User: The target is an Ssb-like OB fold protein, from the family of single-stranded DNA binding proteins: MKISDLTPGTGNVELEAEIVGIGETREINKMGRQLRVCDVTVKDDSGTMTLVLWNDNIDKVKEGDFIHIENAYVNEWQDKPQLTLGRFGKMEVKA

My starting design is an antibody Fv: VH: EVQLVQSGAEVKKPGESLKISCKGSGYTFIVNLIGWVRQMPGKGLEWMGIIHPMGSFTRYSPSFQGQVTISADKSISTAYLQWSSLKASDTAMYYCARISDGEYGEDDGIYWGQGTLVTVSS VL: QSVLTQPPSVSGAPGQRVTISCTGSSSNIGAGYDVHWYQQLPGTAPKLLIYGDNYRLSGVPDRFSGSKSGTSASLAITGLQSEDEADYYCQSLESSDDLDVFGGGTKLTVL

Predicted complex (target, then binder):
């Protein structure tokens, strides 16, 4: 599966990509609980996509990392597709 | 306000099919998980499985795999639990549950429907 | 066979303090996953009481409190009242199958 195959509502996403940009980490308060969220830009040979990372997943990546993602899905925010891990998504930084 | 409204109580005979429903409101249905929980008479809570309406995938607890079907209709914010052939041992209370997706960070617990009592007897 | 172990019952007199334990393992509570607590009054659906280990849901009296340490969690109820008589369940996430798991439930009796 390639980034160019992804549209909002696409499930069971499995792909490999390079981290080519890391945005600012934002803090969100949810019912008294502090959460962190960060938009990263990933790339494969078909294009680029925003990957949204939460909490400890933000700390697992750096620019230039190659990652493997499985069981992810594509959300939409302000008419832009966003790759999302969710509860069942797995992300692994490749050696 | 998060609300989960389930279909009404059912009285069935062994071998009959059944589909019960759970309609959600007060949250974004397609970005949350919906699960089903069984409570047999006088027993504890048993997790049956979950569906991710946007991600189009379903995960069942091992003892329920192949025993029921969990599905959703995003257009009406409704999840379903379905049996093709009921057994007397399916007599139980069935709760639907809204569960936060891990993409929003920390888990904020389960929000419950009111329950659907299913009675299966000859 | 609950993944999370709770005592089957606890009891206390009005005004007393009781605690309900929830014992898990390194693959659930011990992995750092949140513990939530639910109260189920007779004939009703469970309702969320404590989320995220120790946060009370709005409207829950401050005599209810939660804590977590290591692989275990605890719900404490002080100033016990007759309306607290219910079943109580803990819940967390199990990393091995990415599914939520419940404790077996604890029946609280107010004497």

How does it sit on the target?

Advisor: Every structure and binding effect here is a computed, presumably reasonable estimate, and none is measured. Numbering is sequential along each chain, and antibody residues are marked heavy or light.

Heavy Leu33, Ile50, Phe57 and Arg59 gather around target Phe88, while heavy His52 and Asp101 hydrogen-bond to target Tyr73. Acidic side chains meet the target's basic ones: heavy Asp108 pairs with Lys30, heavy Glu106 and light Asp34 with Arg33, light Asp100 with Arg87, and light Asp98 with Lys90.

User: What does heavy p.Arg59Met do?

Advisor: Heavy Arg59, in CDR-H2, rests against target Phe88. Computed binding stays about level, so the start remains the working design. Methionine touches the same ring, which suggests that this contact needs no positive charge.

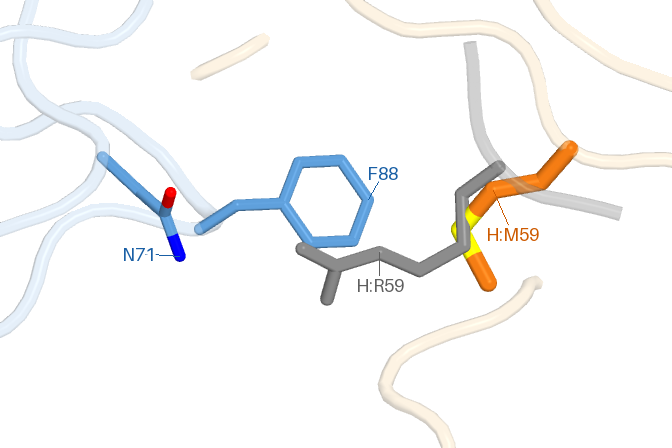
Heavy p.Arg59Met near target Asn71 and Phe88, with the old side chain gray, the new one orange and target residues blue. Throughout, dashed lines are the polar contacts of just the one model drawn; some don't hold up in repeat predictions, and the text doesn't count them.

User: What about heavy p.Thr28Arg with heavy p.Val31Tyr?

Advisor: Both are in CDR-H1, where Thr28 has no lasting target contact and Val31 only grazes target Asn75. Computed binding goes up, and this variant becomes the working design. Heavy Arg28 hydrogen-bonds to target Asn75 and the Glu76 backbone, and heavy Tyr31 lies against target Tyr73 and Asn75. The longer side chains probably span a gap to this strand, though the variant cannot separate their contributions.

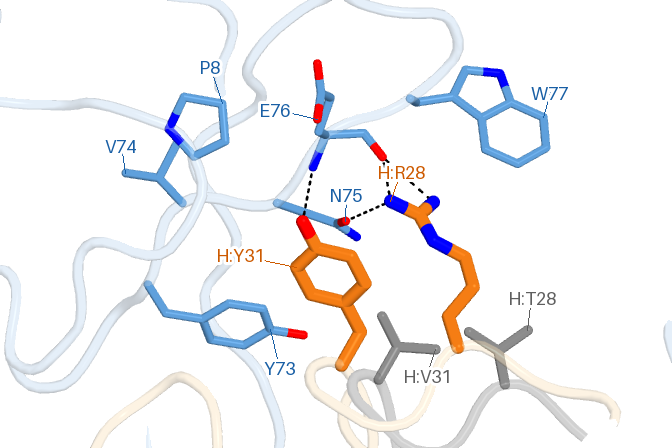
Heavy p.Thr28Arg and p.Val31Tyr beside target Tyr73, Asn75 and Glu76.

User: And heavy p.Gly55Leu?

Advisor: Heavy Gly55, in CDR-H2, brushes target Gly11 and Asn12. Computed binding hardly moves, and glycine stays. Leucine settles against target Gly11, a contact that seems to add little.

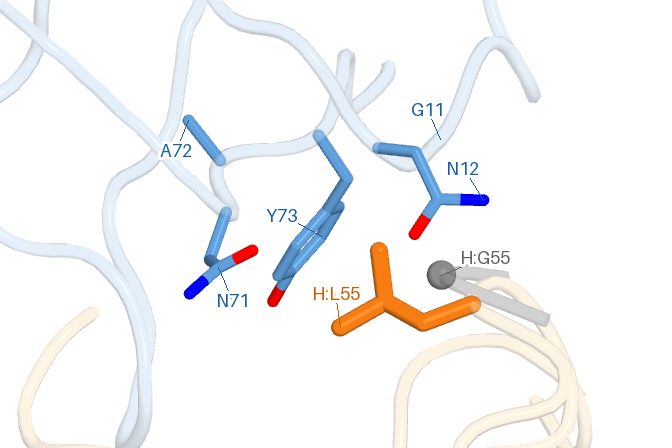
Heavy p.Gly55Leu with target Gly11, Asn12 and Tyr73.

User: Suppose heavy p.Gly55Leu comes with heavy p.Gly102Asn?

Advisor: Heavy Gly55 again starts at the edge of target Gly11 and Asn12, while heavy Gly102, in CDR-H3, makes no consistent contact. The pair leaves computed binding essentially unchanged, and neither mutation is kept. Leucine meets target Gly11 and Tyr73, and asparagine skims target Gly86 and Arg87. Heavy Glu103 also gains contact with target Trp54 and Leu85, so a longer list of contacts need not mean a better prediction.

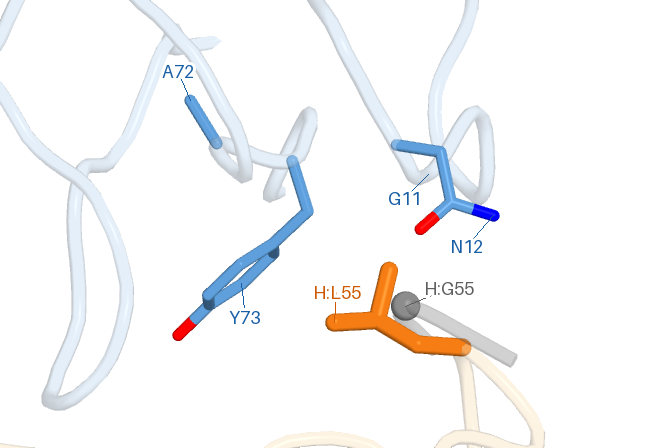
Heavy p.Gly55Leu in the paired variant, near target Gly11, Asn12 and Tyr73.

User: How does heavy p.Glu103Asn fare?

Advisor: Heavy Glu103, in CDR-H3, touches target Trp54 and Gly86 in the starting design but has no stable partner in the working design. Computed binding goes up sharply, and the mutation is carried forward.

Asparagine lies against target Tyr73 and hydrogen-bonds to it, while its backbone bonds to target Lys30. Next door, heavy Tyr104 gains a hydrogen bond to target Arg26 and packing against Val37, although some light chain contacts fall away. The shorter, neutral side chain probably lets the loop seat differently, spreading the benefit beyond one residue.

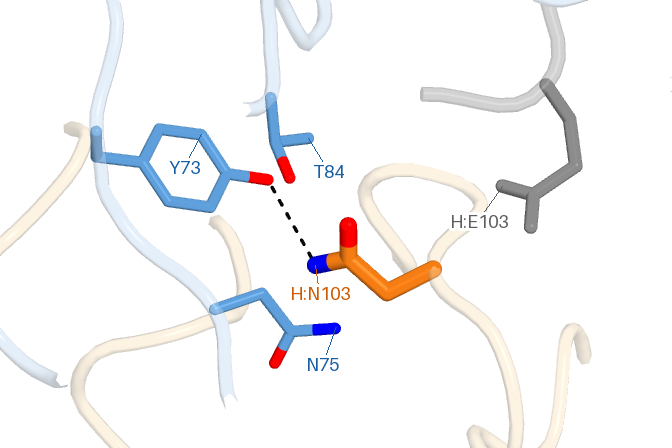
Heavy p.Glu103Asn near target Tyr73, Asn75 and Thr84, with the old binder laid onto the new pose.

User: What happens with heavy p.Gly105Lys?

Advisor: Heavy Gly105, also in CDR-H3, just reaches target Trp77. Computed binding goes down steeply, so glycine is retained. Lysine leans on target Trp77 and hydrogen-bonds to Gln82, but heavy Tyr104 loses target Arg26, Val37 and Asp39. The loop may need glycine's small size or backbone freedom to sit properly.

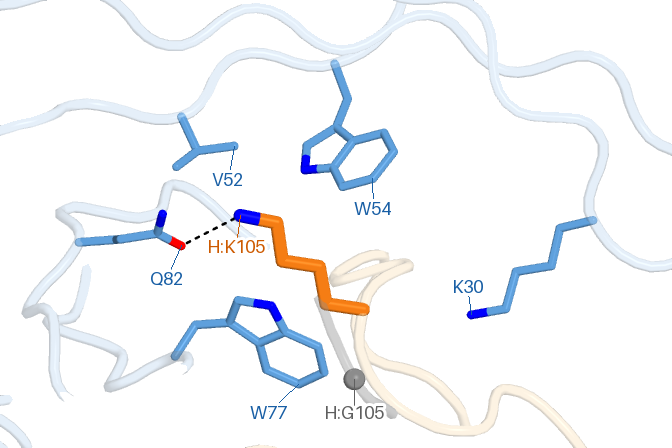
Heavy p.Gly105Lys among target Trp54, Trp77 and Gln82.

User: And light p.Tyr55Asn?

Advisor: Light Tyr55, in CDR-L2, covers target Met31 and Gly32. There is no real change in computed binding, and the working design stands. Asparagine keeps only the contact with target Gly32, so the ring appears dispensable.

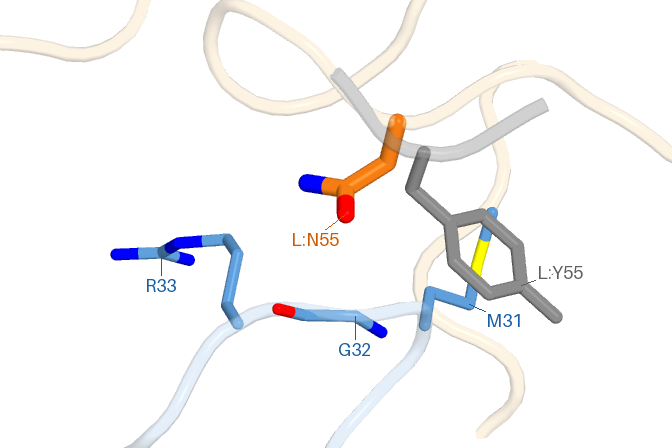
Light p.Tyr55Asn beside target Met31, Gly32 and Arg33.

User: What of heavy p.Leu33Asn together with heavy p.Gly105Tyr?

Advisor: Heavy Leu33, in CDR-H1, presses on target Arg87 and Phe88, and heavy Gly105 lightly touches target Trp77. Computed binding goes down a long way, and both mutations are dropped. Asparagine scarcely reaches leucine's partners. Tyrosine contacts target Trp54 and Trp77 and bonds through its backbone to Lys30, while heavy Asn103 loses its hydrogen bonds to target Lys30 and Tyr73. A disturbed CDR-H3 would fit the lysine variant too, but losing leucine's nonpolar packing may also contribute.

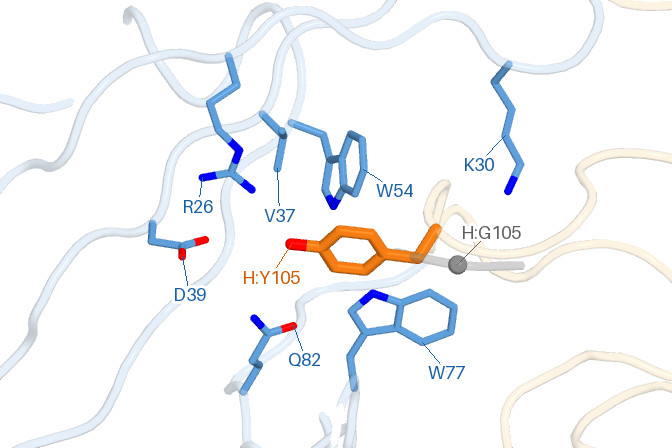
Heavy p.Gly105Tyr near target Lys30, Trp54 and Trp77, with the old binder laid onto the new pose.

User: How about light p.Tyr51Val?

Advisor: This framework tyrosine lies against target Met31 and Arg33. Computed binding holds steady, and the mutation is not adopted. Valine still touches target Met31, and heavy Asp108 picks up packing on target Arg33, perhaps making up for the missing ring.

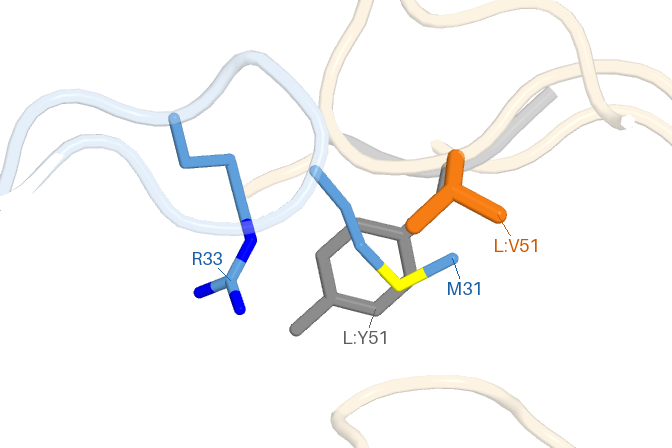
Light p.Tyr51Val with target Met31 and Arg33.

User: What does heavy p.Met54Val do?

Advisor: Heavy Met54, in CDR-H2, stretches across target Gly9, Thr10, Gly11 and Tyr73. With valine, computed binding goes up, giving a new working design. Valine touches only target Gly9 and Tyr73, and heavy Tyr104 loses contact with target Trp54, so the contacts do not explain the gain. One possibility is that a compact, branched side chain costs less to hold still than methionine.

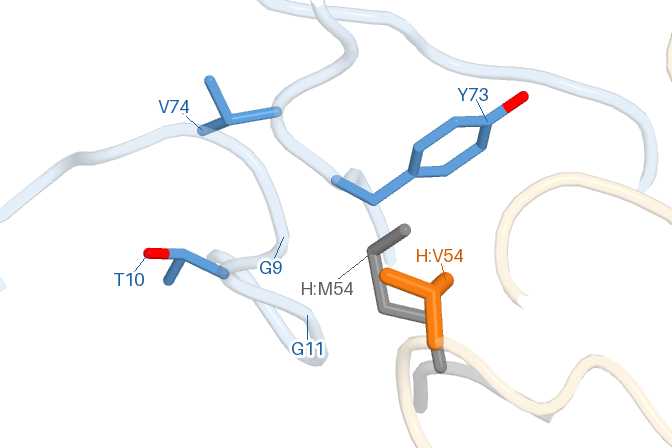
Heavy p.Met54Val beside target Gly9, Thr10, Gly11 and Tyr73.

User: And light p.Asp98Glu?

Advisor: In the working design, light Asp98 of CDR-L3 only skirts target Arg87, Phe88 and Lys90. Computed binding is much the same, so aspartate stays. The longer glutamate forms a salt bridge with target Lys90, possibly too exposed to water to count for much.

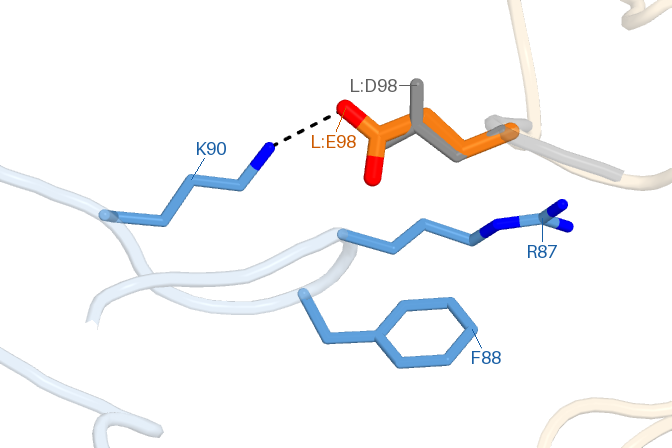
Light p.Asp98Glu near target Arg87, Phe88 and Lys90.

User: What about light p.Asp100Pro?

Advisor: Light Asp100, also in CDR-L3, forms a salt bridge with target Arg87. The mutation sends computed binding far down and is discarded. Proline finds no steady partner. Heavy Leu33 shifts from target Arg87 to Phe88, and CDR-H3 loses hydrogen bonds to target Lys30 and Arg26, despite new contacts elsewhere. The missing charge is a likely cause, though proline's rigid backbone could matter too.

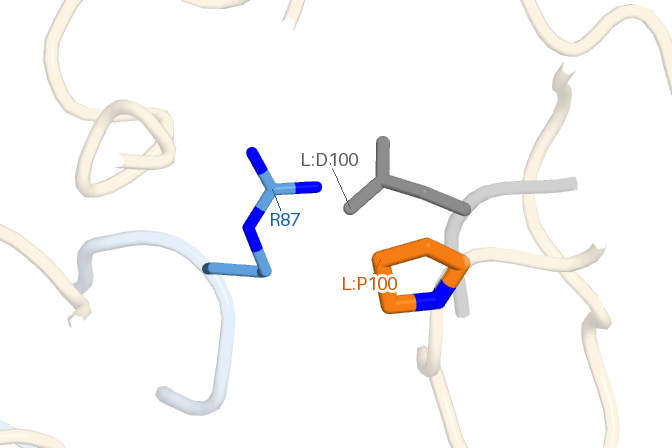
Light p.Asp100Pro beside target Arg87.

User: How do heavy p.Arg59Phe and heavy p.Asp108Ser do together?

Advisor: Heavy Arg59 touches target Phe88. Heavy Asp108, in CDR-H3, sits against target Lys30 and Met31 and forms salt bridges with Lys30 and Arg33. Computed binding goes down markedly, and the working design is kept. Phenylalanine preserves the contact with target Phe88, whereas serine holds nothing, and heavy Tyr104 loses target Val37 and Asp39. Since heavy position 59 tolerates methionine, the lost salt bridges are the likelier cause, but neither mutation is tested alone.

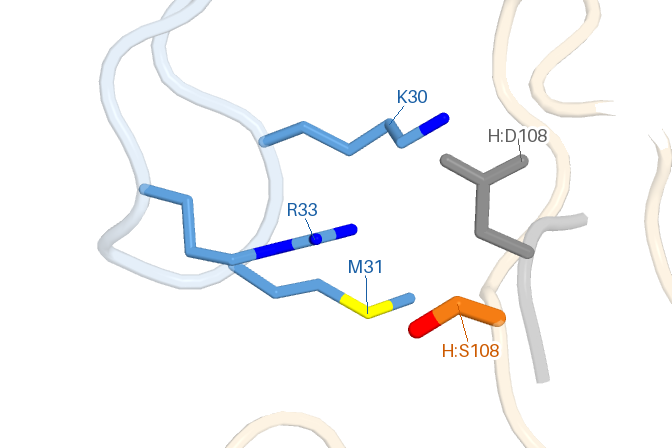
Heavy p.Asp108Ser with target Lys30, Met31 and Arg33.

User: And heavy p.Ile50Leu with light p.Asp98Leu?

Advisor: Heavy Ile50, in CDR-H2, contacts target Phe88, and light Asp98 is on the fringe of target Arg87, Phe88 and Lys90. Computed binding comes out about even, so neither is taken up. Both leucines touch target Phe88, and the light one adds packing and a backbone hydrogen bond to target Arg87. Light Gly52 and Asp53 also engage target Arg33. The contacts do not show why this brings no gain.

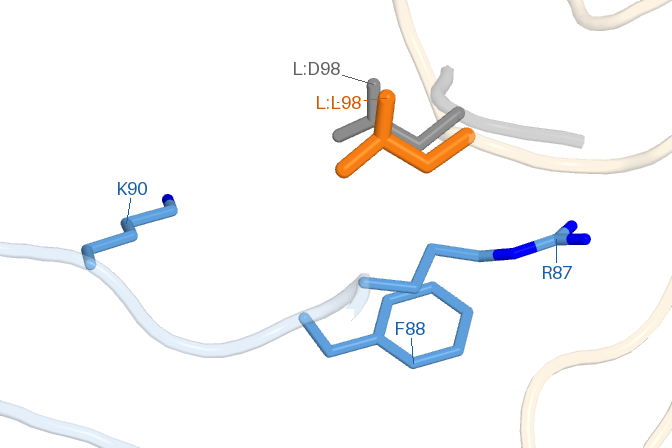
Light p.Asp98Leu near target Arg87, Phe88 and Lys90.

User: What happens with heavy p.Tyr31Val plus heavy p.Gly109Ser?

Advisor: Heavy Tyr31 now hydrogen-bonds to the target's Gly9 backbone and nestles against Gly9, Tyr73 and Asn75. Heavy Gly109, in CDR-H3, grazes target Met31. Computed binding goes down by a wide margin, and the variant is set aside. Valine keeps target Tyr73 and Asn75 but misses Gly9, and serine has no lasting contact. Heavy Asn103 loses target Lys30, and heavy Tyr104 loses target Arg26 and Val37. The loss of tyrosine's reach, a less flexible CDR-H3, or both could be responsible.

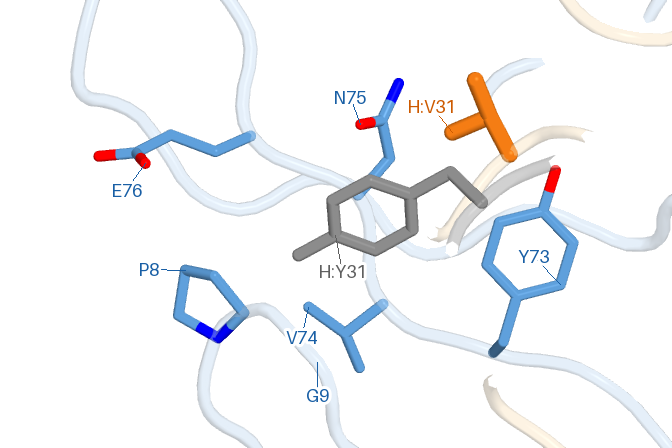
Heavy p.Tyr31Val among target Gly9, Tyr73 and Asn75.

User: Which design ranks highest overall?

Advisor: It is the working design with heavy p.Thr28Arg, p.Val31Tyr, p.Met54Val and p.Glu103Asn: VH: EVQLVQSGAEVKKPGESLKISCKGSGYRFIYNLIGWVRQMPGKGLEWMGIIHPVGSFTRYSPSFQGQVTISADKSISTAYLQWSSLKASDTAMYYCARISDGNYGEDDGIYWGQGTLVTVSS VL: QSVLTQPPSVSGAPGQRVTISCTGSSSNIGAGYDVHWYQQLPGTAPKLLIYGDNYRLSGVPDRFSGSKSGTSASLAITGLQSEDEADYYCQSLESSDDLDVFGGGTKLTVL

Its computed binding is far above that of the start, and its interface is predicted with confidence.

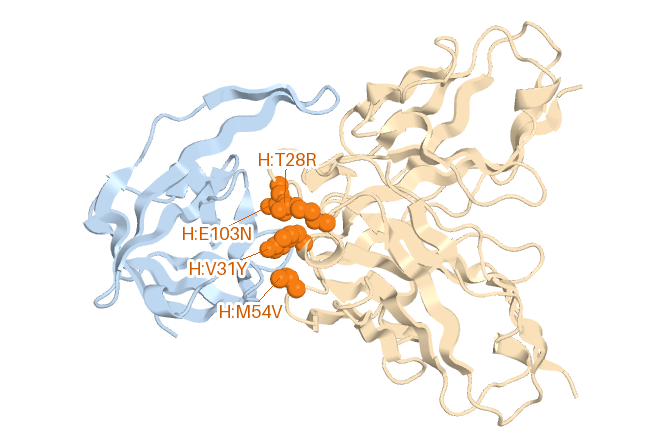
The whole final complex, with the target pale blue, the binder pale orange and side chains that differ from the start as orange spheres.

User: So what does this target want from a binder?

Advisor: The predictions favor surrounding the target strand that carries Tyr73 and Asn75. That means a small, neutral hydrogen-bonding asparagine at heavy 103, a compact valine at heavy 54, and the reach of heavy Arg28 and Tyr31, which are supported as a pair. They also favor acids at light 100, facing target Arg87, and probably at heavy 108, facing target Lys30 and Arg33. Heavy Tyr104 appears to carry much of the interface, since it loses contact with target Arg26, Val37 or Asp39 in most of the large drops.

Target Phe88 accepts varied nonpolar packing from heavy 50 and 59, and the substitutions tried at heavy 55 and light 51, 55 and 98 make little predicted difference. The predictions argue against a large side chain at heavy 105 or proline at light 100 and, less certainly, against a polar residue at heavy 33 or replacing heavy Gly109. Above all, they disfavor new contacts that come at the expense of how CDR-H3 sits.